# Designing a Nanobody Against dTTP/UTP Pyrophosphatase: Worked Problems

## The target and its site

The target is dTTP/UTP pyrophosphatase, an enzyme that cleaves pyrophosphate from nucleotides such as dTTP and UTP. The sequence used here may be one domain of it.

Target sequence: MTPLYLASGSPRRRELLTQIGVPFIVISAPVDESPLPSESAPAYVERLARAKAAAGLVSVDGPAVVLGADTAVVLDGRILGKPENREDALAMLADLSGREHQVLTAVALDDGQRVHSFCVTSTVRFRAISTDEAQRYWASGEPSDKAGGYAIQGLGAVFVSGLSGSYSAVVGLPLCETADLLGQFGIACWQSLAHTPEVTNPQ

The binder is a nanobody, a single antibody domain that contacts its target mainly through three loops, CDR1, CDR2 and CDR3.

Starting binder sequence: QVQLQESGGGLVQAGGSLRLSCAASGNTSILYRSGWYRQAPGKEREFVAAITTDGLTKYADSVKGRFTISRDNAKNTVYLQMNSLKPEDTAVYYCASEGEDYWGQGTQVTVSS

The two are predicted to dock like this:
Amino acid sequence: MTPLYLASGSPRRRELLTQIGVPFIVISAPVDESPLPSESAPAYVERLARAKAAAGLVSVDGPAVVLGADTAVVLDGRILGKPENREDALAMLADLSGREHQVLTAVALDDGQRVHSFCVTSTVRFRAISTDEAQRYWASGEPSDKAGGYAIQGLGAVFVSGLSGSYSAVVGLPLCETADLLGQFGIACWQSLAHTPEVTNPQ
Amino acid sequence: QVQLQESGGGLVQAGGSLRLSCAASGNTSILYRSGWYRQAPGKEREFVAAITTDGLTKYADSVKGRFTISRDNAKNTVYLQMNSLKPEDTAVYYCASEGEDYWGQGTQVTVSS
């Protein structure tokens, strides 16, 4: 059985793969994340996902399938990175307040014979956020290491009034699409359940 | 579309050196892993070396220490420096990118004893 490697340092991506019963080995595969000139956000995230998968594949010995991924928060065509400081974080939240923005997550699988990738776009709507709320949210510490300055799975959930698309993609890994692609590479989900017989509960 | 063009093959004596080049053209911004494969007559195509855009490299055990892969990002070109060549290195060498998604037409390397 060819092992799956996760070329991502994201704890959320590890949790998401674990959630669907996919065994994996974490590897470090840093890449240059500088954007290319005139690169669109979808092209950027898919390029990085593929680059991370390729870097992971080159870094391991023997047969491997490597998963790379990248996520971007996009407003008005521009990517919102991690806040550089408090002022930047408050400005990001003010820009997102009362509006829709997009979250793009790309996934790539590379087994050395082929590489397949895709990008999932989701739309997230924020309610109006007051300055006081934004300041208190920054003080929680949650936004400091998050793209766009928030986490939908955490304290920032209270800002989200709507979502269209994939919740797990907004968290960091589109599980429906990822499971399908893993299956194309011969990797089943729910493997932690494979040696436990399905139980029909007596009624 | 991406097109790959190999050059630099030829005939060389055992112990000699050759440098292969693979120039990429077209939409090269999607290419993150490039490498070399080879196929001797009657044998399966085998991996030789790979390089990423960030400079990470991997080599087949049979060529480690003798072959060096490198790249020039400004020219979208990948190189394979082959030193201490042996008759068993005789093969058609193929440039490939993104695993087996894009291939060149191959260049013959012949190492005489």
């Amino acid at each position: 059985m060819t092992p799956l490697y996760l070329a991502s340092g994201s704890p959320r991506r590890r949790e998401l793969l674990t959630q669907i019963g996919v065994p994996f080995i974490v590897i470090s595969a840093p890449v240059d994340e500088s954007p290319l000139p005139s690169e669109s956000a979808p092209a950027y995230v898919e390029r990085l996902a593929r680059a991370k998968a390729a870097a992971g594949l080159v870094s391991v010995d023997g047969p491997a399938v490597v998963l790379g991924a990248d996520t971007a928060v996009v407003l008005d065509g521009r990517i919102l990175g991690k806040p550089e400081n408090r002022e930047d974080a408050l400005a990001m939240l003010a820009d997102l307040s009362g509006r829709e923005h997009q979250v793009l997550t790309a996934v790539a699988l590379d087994d050395g014979q082929r590489v397949h990738s895709f990008c999932v776009t989701s739309t997230v709507r924020f309610r109006a956020i007051s300055t006081d709320e934004a300041q208190r949210y920054w003080a929680s510490g949650e936004p400091s290491d998050k793209a766009g300055g928030y986490a939908i799975q955490g304290l920032g959930a209270v800002f989200v009034s709507g979502l269209s698309g994939s919740y797990s993609a907004v968290v960091g890994l589109p599980l429906c699409e990822t499971a399908d692609l893993l299956g194309q590479f011969g990797i089943a989900c729910w493997q932690s359940l494979a040696h436990t017989p399905e139980v029909t509960n007596p009624q | 579309q991406v097109q790959l063009q190999e050059s630099g093959g030829g005939l060389v004596q055992a112990g000699g050196s050759l440098r292969l080049s693979c120039a990429a053209s077209g939409n090269t911004s999607i290419l993150y892993r490039s490498g070399w494969y080879r196929q001797a007559p009657g044998k399966e195509r085998e991996f030789v070396a790979a390089i990423t855009t960030d400079g990470l490299t991997k080599y087949a055990d049979s060529v480690k220490g003798r072959f060096t892969i490198s790249r020039d990002n400004a020219k979208n070109t990948v190189y394979l420096q082959m030193n201490s060549l042996k008759p068993e290195d005789t093969a058609v060498y193929y440039c490939a990118s993104e695993g087996e998604d894009y291939w060149g037409q191959g260049t013959q390397v012949t190492v005489s004893s």

Residues are numbered sequentially along each chain as shown. Every structure and every effect below is computed by a prediction model, and none has been tested by experiment.

The site on the target has a helical face, with R47, R50, A51, A54, A55, L57 and V58. Beside it lie the loop residues V60, G112 and Q113 and the strand residues D110 and V115. It is therefore a mostly nonpolar surface with a few charges and some exposed backbone.

In the starting model, CDR1 places Y32 on R47, R50 and A51, while R33 forms a salt bridge with D110. CDR2 covers the end of the helix: T52 and K58 pack against V58, L56 packs against A55, and K58 also hydrogen-bonds to the backbone of V60. In CDR3, E98 and D101 both form salt bridges with R50. Each mutant below is compared with the parent sequence, meaning the best design so far.

## CDR2 at the end of the helix

**Problem 1.** Position 50 lies in CDR2. Is the A50L mutant predicted to strengthen or weaken binding to the target?

Solution. Predicted to strengthen it, by a plain margin. A50 makes only slight contact with the target's V58, whereas L50 packs against both L57 and V58. The likely reason is size: leucine offers more nonpolar surface to two nonpolar residues. K58 also gains a hydrogen bond to the backbone of L57. L50 joins the parent sequence.

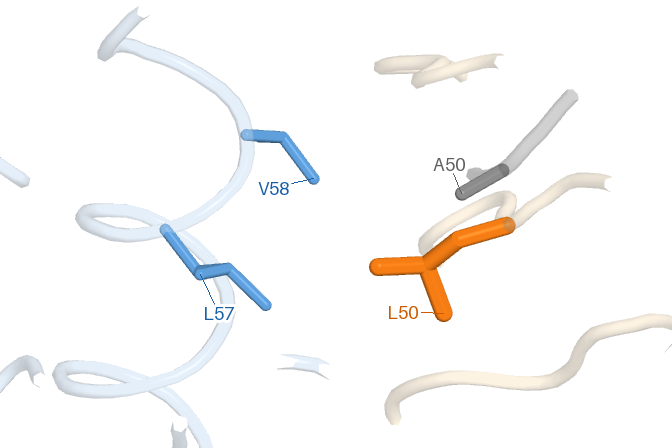
Close-up of A50L, with the old side chain in gray, the new one in orange and target residues L57 and V58 in blue. Only one of the repeated predictions is pictured each time, with dashes for its possible hydrogen bonds; the text goes by what most predictions agree on, which may be fewer bonds.

**Problem 2.** Position 58 is at the far end of CDR2. What is the effect of K58I on binding to the target?

Solution. Negative, and by a large predicted margin. In the parent sequence, the K58 side chain hydrogen-bonds to the backbone of L57 and V60 and packs against V58. For I58 the model finds no placement it can trust. Isoleucine is nonpolar and its side chain cannot hydrogen-bond, which probably accounts for much of the loss. The parent sequence keeps K58.

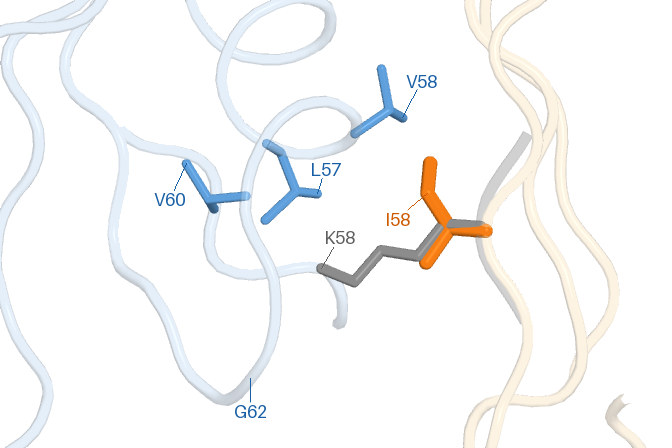
Close-up of K58I, the mutant laid onto the earlier design's pose, with target residues L57, V58, V60 and G62.

**Problem 3.** Return to position 50. If L50P went into the binder, would the complex with the target be more or less stable?

Solution. Less stable, according to the prediction, and plainly so. L50 packs against L57 and V58, but P50 has no reliable position in the model. Proline is smaller than leucine, so it probably covers less of this nonpolar pair. The parent sequence is unchanged.

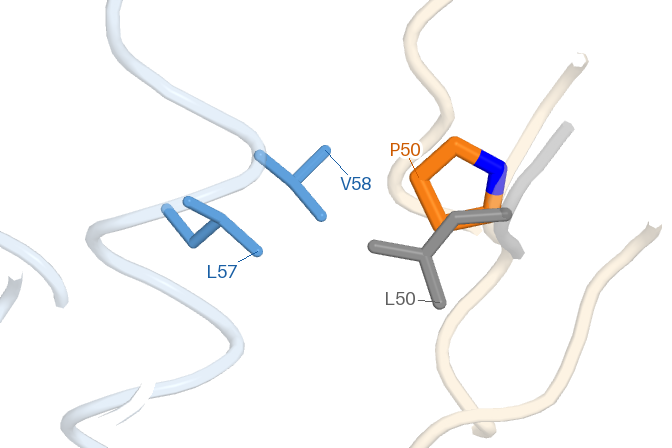
Close-up of L50P, with target residues L57 and V58.

## CDR1 and CDR3 around R50

**Problem 4.** This mutant carries two mutations, one in CDR1 and one in CDR3. What is the likely effect of I30G + E98G?

Solution. Likely a gain in binding, and a large one by prediction. At position 30 little changes, since both I30 and G30 just graze the target's L36 and R47. At position 98 the parent sequence gives something up: E98 has a salt bridge with R50 and a backbone hydrogen bond to it, while G98 makes only slight contact there.

The visible gains are in the framework. The backbones of R45 and F47 now hydrogen-bond to Q113, and F47 packs against G112. These new contacts may outweigh the lost salt bridge, but the two mutations come together, so neither can be credited alone. Both enter the parent sequence.

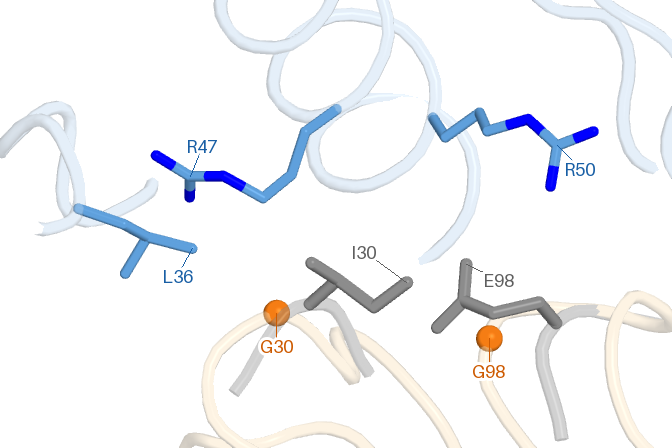
Close-up of I30G and E98G, with target residues L36, R47 and R50.

## CDR2 over V58

**Problem 5.** Position 56 is in CDR2. Is the L56I mutant predicted to strengthen or weaken binding to the target?

Solution. Predicted to weaken it, by a large margin. L56 packs against V58, and I56 has no dependable pose. The two side chains are equally large and both nonpolar, differing only in where they branch. This position may therefore be sensitive to side-chain shape, though the contacts alone do not explain so large a loss. L56 stays in the parent sequence.

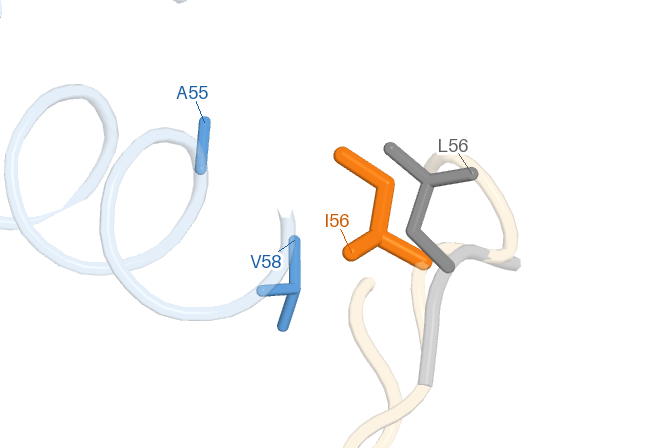
Close-up of L56I, the mutant laid onto the earlier design's pose, with target residues A55 and V58.

**Problem 6.** What is the effect of K58M on binding to the target?

Solution. Negative, again with a large predicted loss. K58 now hydrogen-bonds through its side chain to the backbone of V60 and G62 and packs against L57 and V58. The model cannot place M58 with confidence. Methionine is long and flexible like lysine but has no charge, so length alone does not seem to replace lysine's polar end. The parent sequence is unchanged.

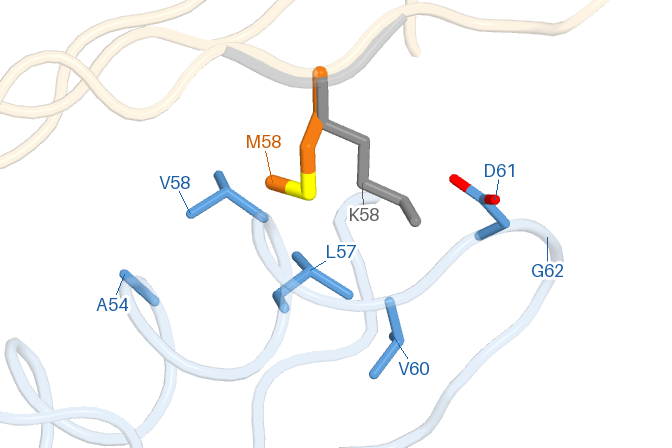
Close-up of K58M, the mutant laid onto the earlier design's pose, with target residues A54, L57, V58, V60, D61 and G62.

**Problem 7.** If L50V went into the binder, would the complex with the target be more or less stable?

Solution. Much less stable, by prediction. L50 packs against V58, while V50 only brushes it. Valine is nonpolar but shorter, so reach probably matters here as well as polarity. The predicted loss is still bigger than one weakened contact would suggest. L50 remains in the parent sequence.

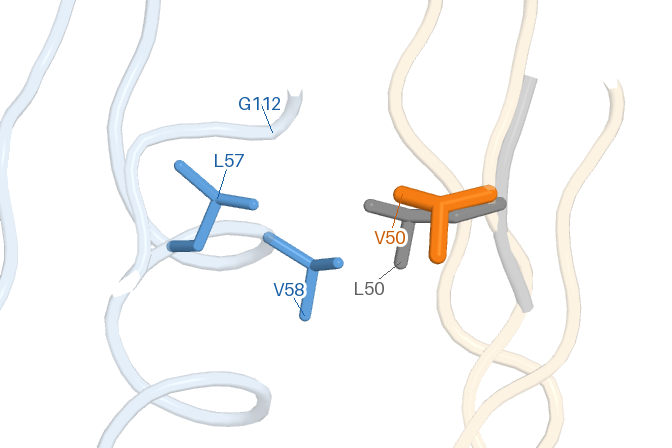
Close-up of L50V, with target residues L57, V58 and G112.

## CDR1 along the helix

**Problem 8.** Position 33 is in CDR1. What is the likely effect of R33Y?

Solution. Likely a loss in binding, and a large one. R33 packs against A54 and forms a salt bridge with D110. Y33 has no trustworthy placement. Tyrosine carries no positive charge to pair with D110, which is the simplest likely reason. The parent sequence keeps R33.

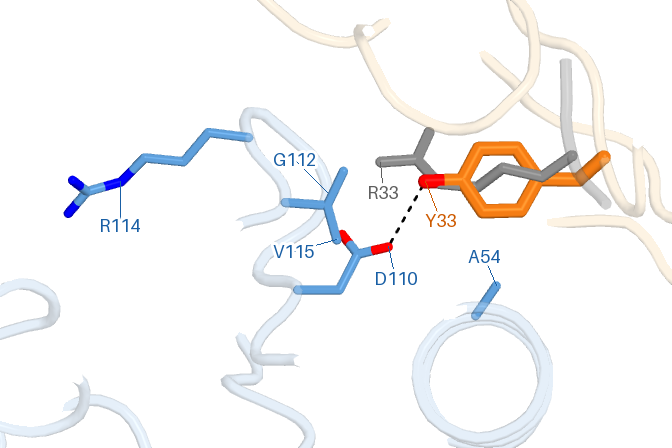
Close-up of R33Y, with target residues A54, D110, G112, R114 and V115.

**Problem 9.** Is the G30R mutant predicted to strengthen or weaken binding to the target?

Solution. Predicted to weaken it, plainly. G30 hardly meets the target, just grazing L36 and R47, while R30 forms a salt bridge with the target's E39. Meanwhile the backbone hydrogen bond from R45 to Q113 disappears. The new charge pair apparently does not make up for what the larger side chain disturbs. G30 stays in the parent sequence.

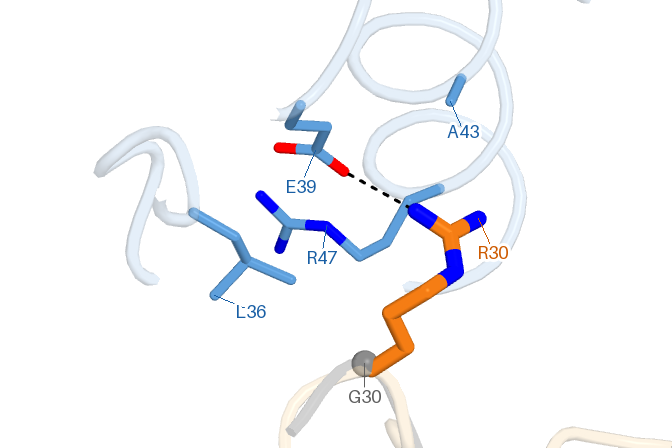
Close-up of G30R, with target residues L36, E39, A43 and R47.

**Problem 10.** What is the effect of Y32W on binding to the target?

Solution. Negative, with a large predicted loss. Y32 packs against R50, A51 and A54, and the model finds no secure position for W32. Tryptophan is aromatic too, but bulkier, so the space here may suit a ring of tyrosine's size. The parent sequence is unchanged.

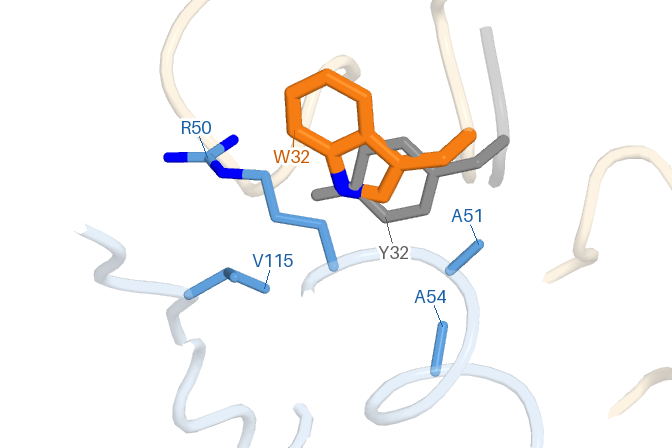
Close-up of Y32W, with target residues R50, A51, A54 and V115.

**Problem 11.** If Y32M went into the binder, would the complex with the target be more or less stable?

Solution. Much less stable, by prediction. M32 keeps no lasting contact with the target, so the packing on R50, A51 and A54 is gone. R45 and F47 also lose their contacts with G112 and Q113. Two gains do not compensate: D54 hydrogen-bonds to the backbone of D32, and L56 packs against A55. Methionine is nonpolar but has no aromatic ring, which may be what this surface needs. Y32 stays in the parent sequence.

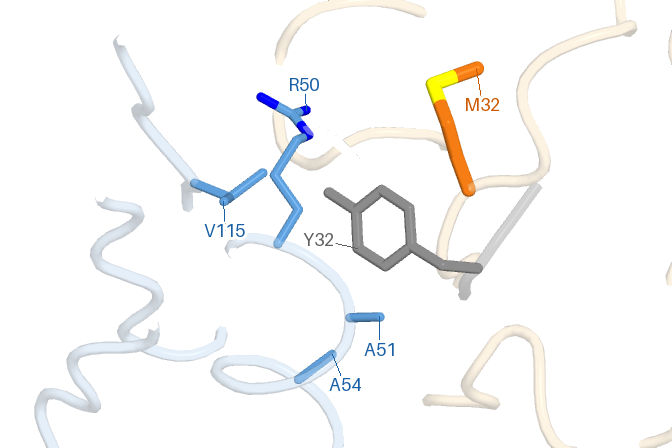
Close-up of Y32M, with target residues R50, A51, A54 and V115.

**Problem 12.** Position 29 is at the edge of CDR1. What is the likely effect of S29R?

Solution. Likely a loss in binding, of plain size. S29 lightly touches L36, and R29 lightly touches L36 and P37. Both target residues are nonpolar and offer no partner for arginine's charge, which may be why the longer side chain brings no benefit. The parent sequence keeps S29.

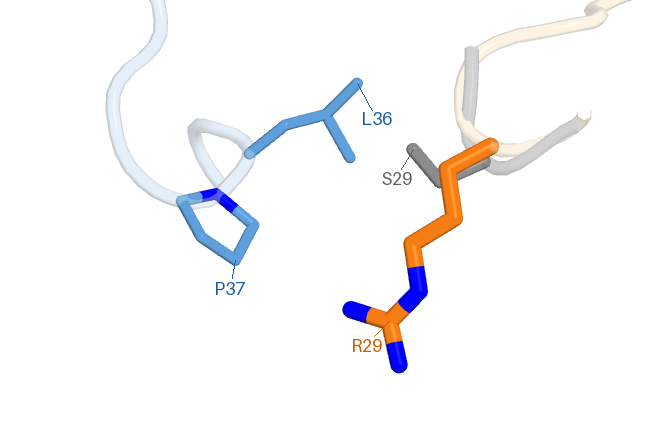
Close-up of S29R, with target residues L36 and P37.

## The CDR2 turn beside V58

**Problem 13.** Position 57 sits between L56 and K58. Is the T57P mutant predicted to strengthen or weaken binding to the target?

Solution. Predicted to strengthen it, by a plain margin. The contacts do not explain why. T57 and P57 both just graze V58, and L50 even loses its packing there. P57 enters the parent sequence.

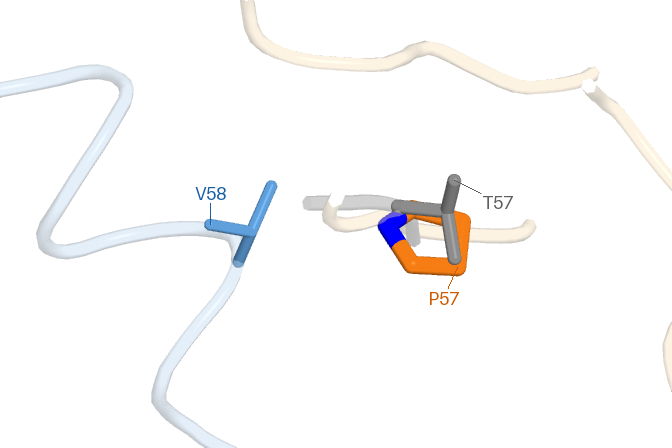
Close-up of T57P, with target residue V58.

## CDR1 near L36, and CDR2 near V58

**Problem 14.** This mutant changes two neighbors in CDR1. What is the effect of S29F + G30K on binding to the target?

Solution. Negative, and the predicted loss is large. S29 and G30 graze the target, but F29 and K30 make no stable contact with it. Y32 loses its packing on A51 and A54, and R45 loses its backbone hydrogen bond to Q113. L31 now packs against L36 and the backbone of G99 hydrogen-bonds to R50, without rescuing the design. Two larger side chains may disturb the loop that holds Y32, but their shares cannot be separated. The parent sequence is unchanged.

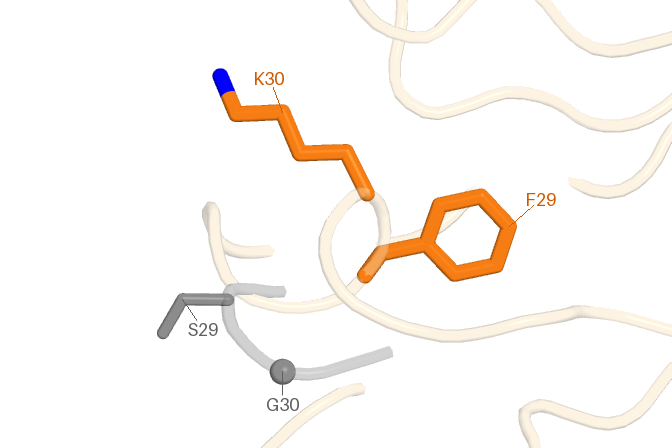
Close-up of S29F and G30K, the old binder laid onto the new pose, with no target residue close enough to be drawn.

**Problem 15.** This mutant joins a CDR1 mutation to a CDR2 mutation. If G30E + L56Y went into the binder, would the complex with the target be more or less stable?

Solution. Much less stable, by prediction. E30 has no stable contact with the target, while Y56 still packs against V58 as L56 does. The losses lie elsewhere: Y32 leaves A54, Y37 leaves Q113, and K58 drops its hydrogen bond to the backbone of L57. Keeping the V58 contact is evidently not enough, and the contacts do not show which mutation does the harm. The parent sequence stands.

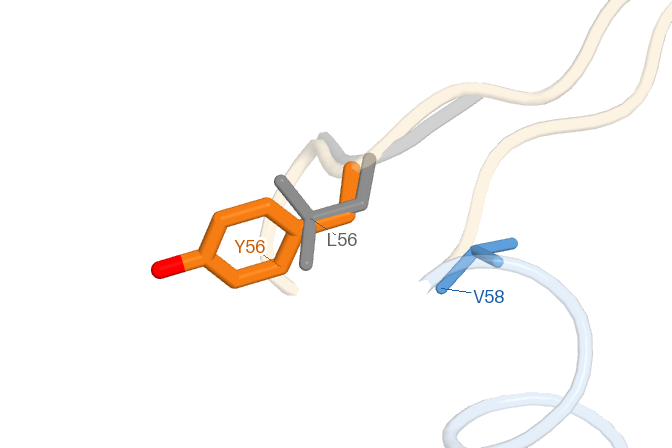
Close-up of L56Y, with target residue V58.

## The whole interface

The best design overall is the parent sequence left after the last problem. It carries A50L, I30G, E98G and T57P, and it is predicted to bind far better than the starting design.

Final binder sequence: QVQLQESGGGLVQAGGSLRLSCAASGNTSGLYRSGWYRQAPGKEREFVALITTDGLPKYADSVKGRFTISRDNAKNTVYLQMNSLKPEDTAVYYCASGGEDYWGQGTQVTVSS

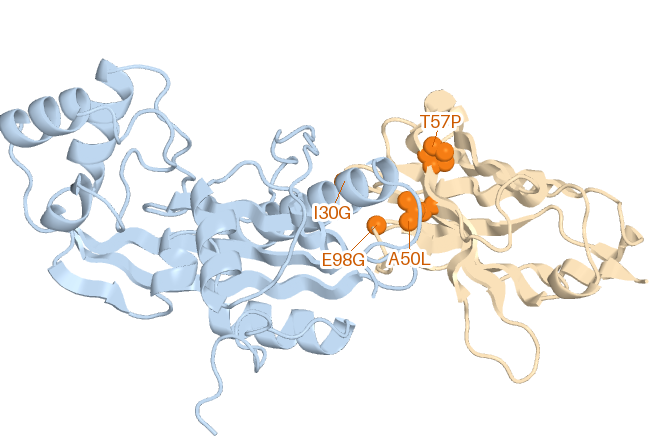
The whole final complex, with the target in pale blue, the binder in pale orange and the side chains that differ from the start as orange spheres.

## What this target wants from a binder

The predictions favor a tyrosine at position 32, where its ring packs against R50, A51 and A54; neither a bulkier ring nor a flexible nonpolar chain replaces it. They favor a positive charge at position 33 to pair with D110, although tyrosine is the only alternative tried.

At position 58 they favor lysine, which combines packing on L57 and V58 with hydrogen bonds to the backbone of L57, V60 and G62. Nonpolar replacements are best avoided.

Position 50 favors leucine over alanine, valine and proline, though its packing on V58 fades once P57 is present. Position 56 also favors leucine: isoleucine does badly alone, and tyrosine does badly alongside G30E. Proline at 57 is favored for reasons the contacts do not reveal.

Positions 29 and 30 seem to want small residues. Arginine is unfavorable at each on its own, while the evidence against phenylalanine, lysine and glutamate comes only from paired mutations. Glycine at 98 is favored only in company with glycine at 30. In the final model D101 still holds a salt bridge with R50, and Y37, R45 and F47 meet G112 and Q113, so the predictions favor mutations that leave these contacts in place.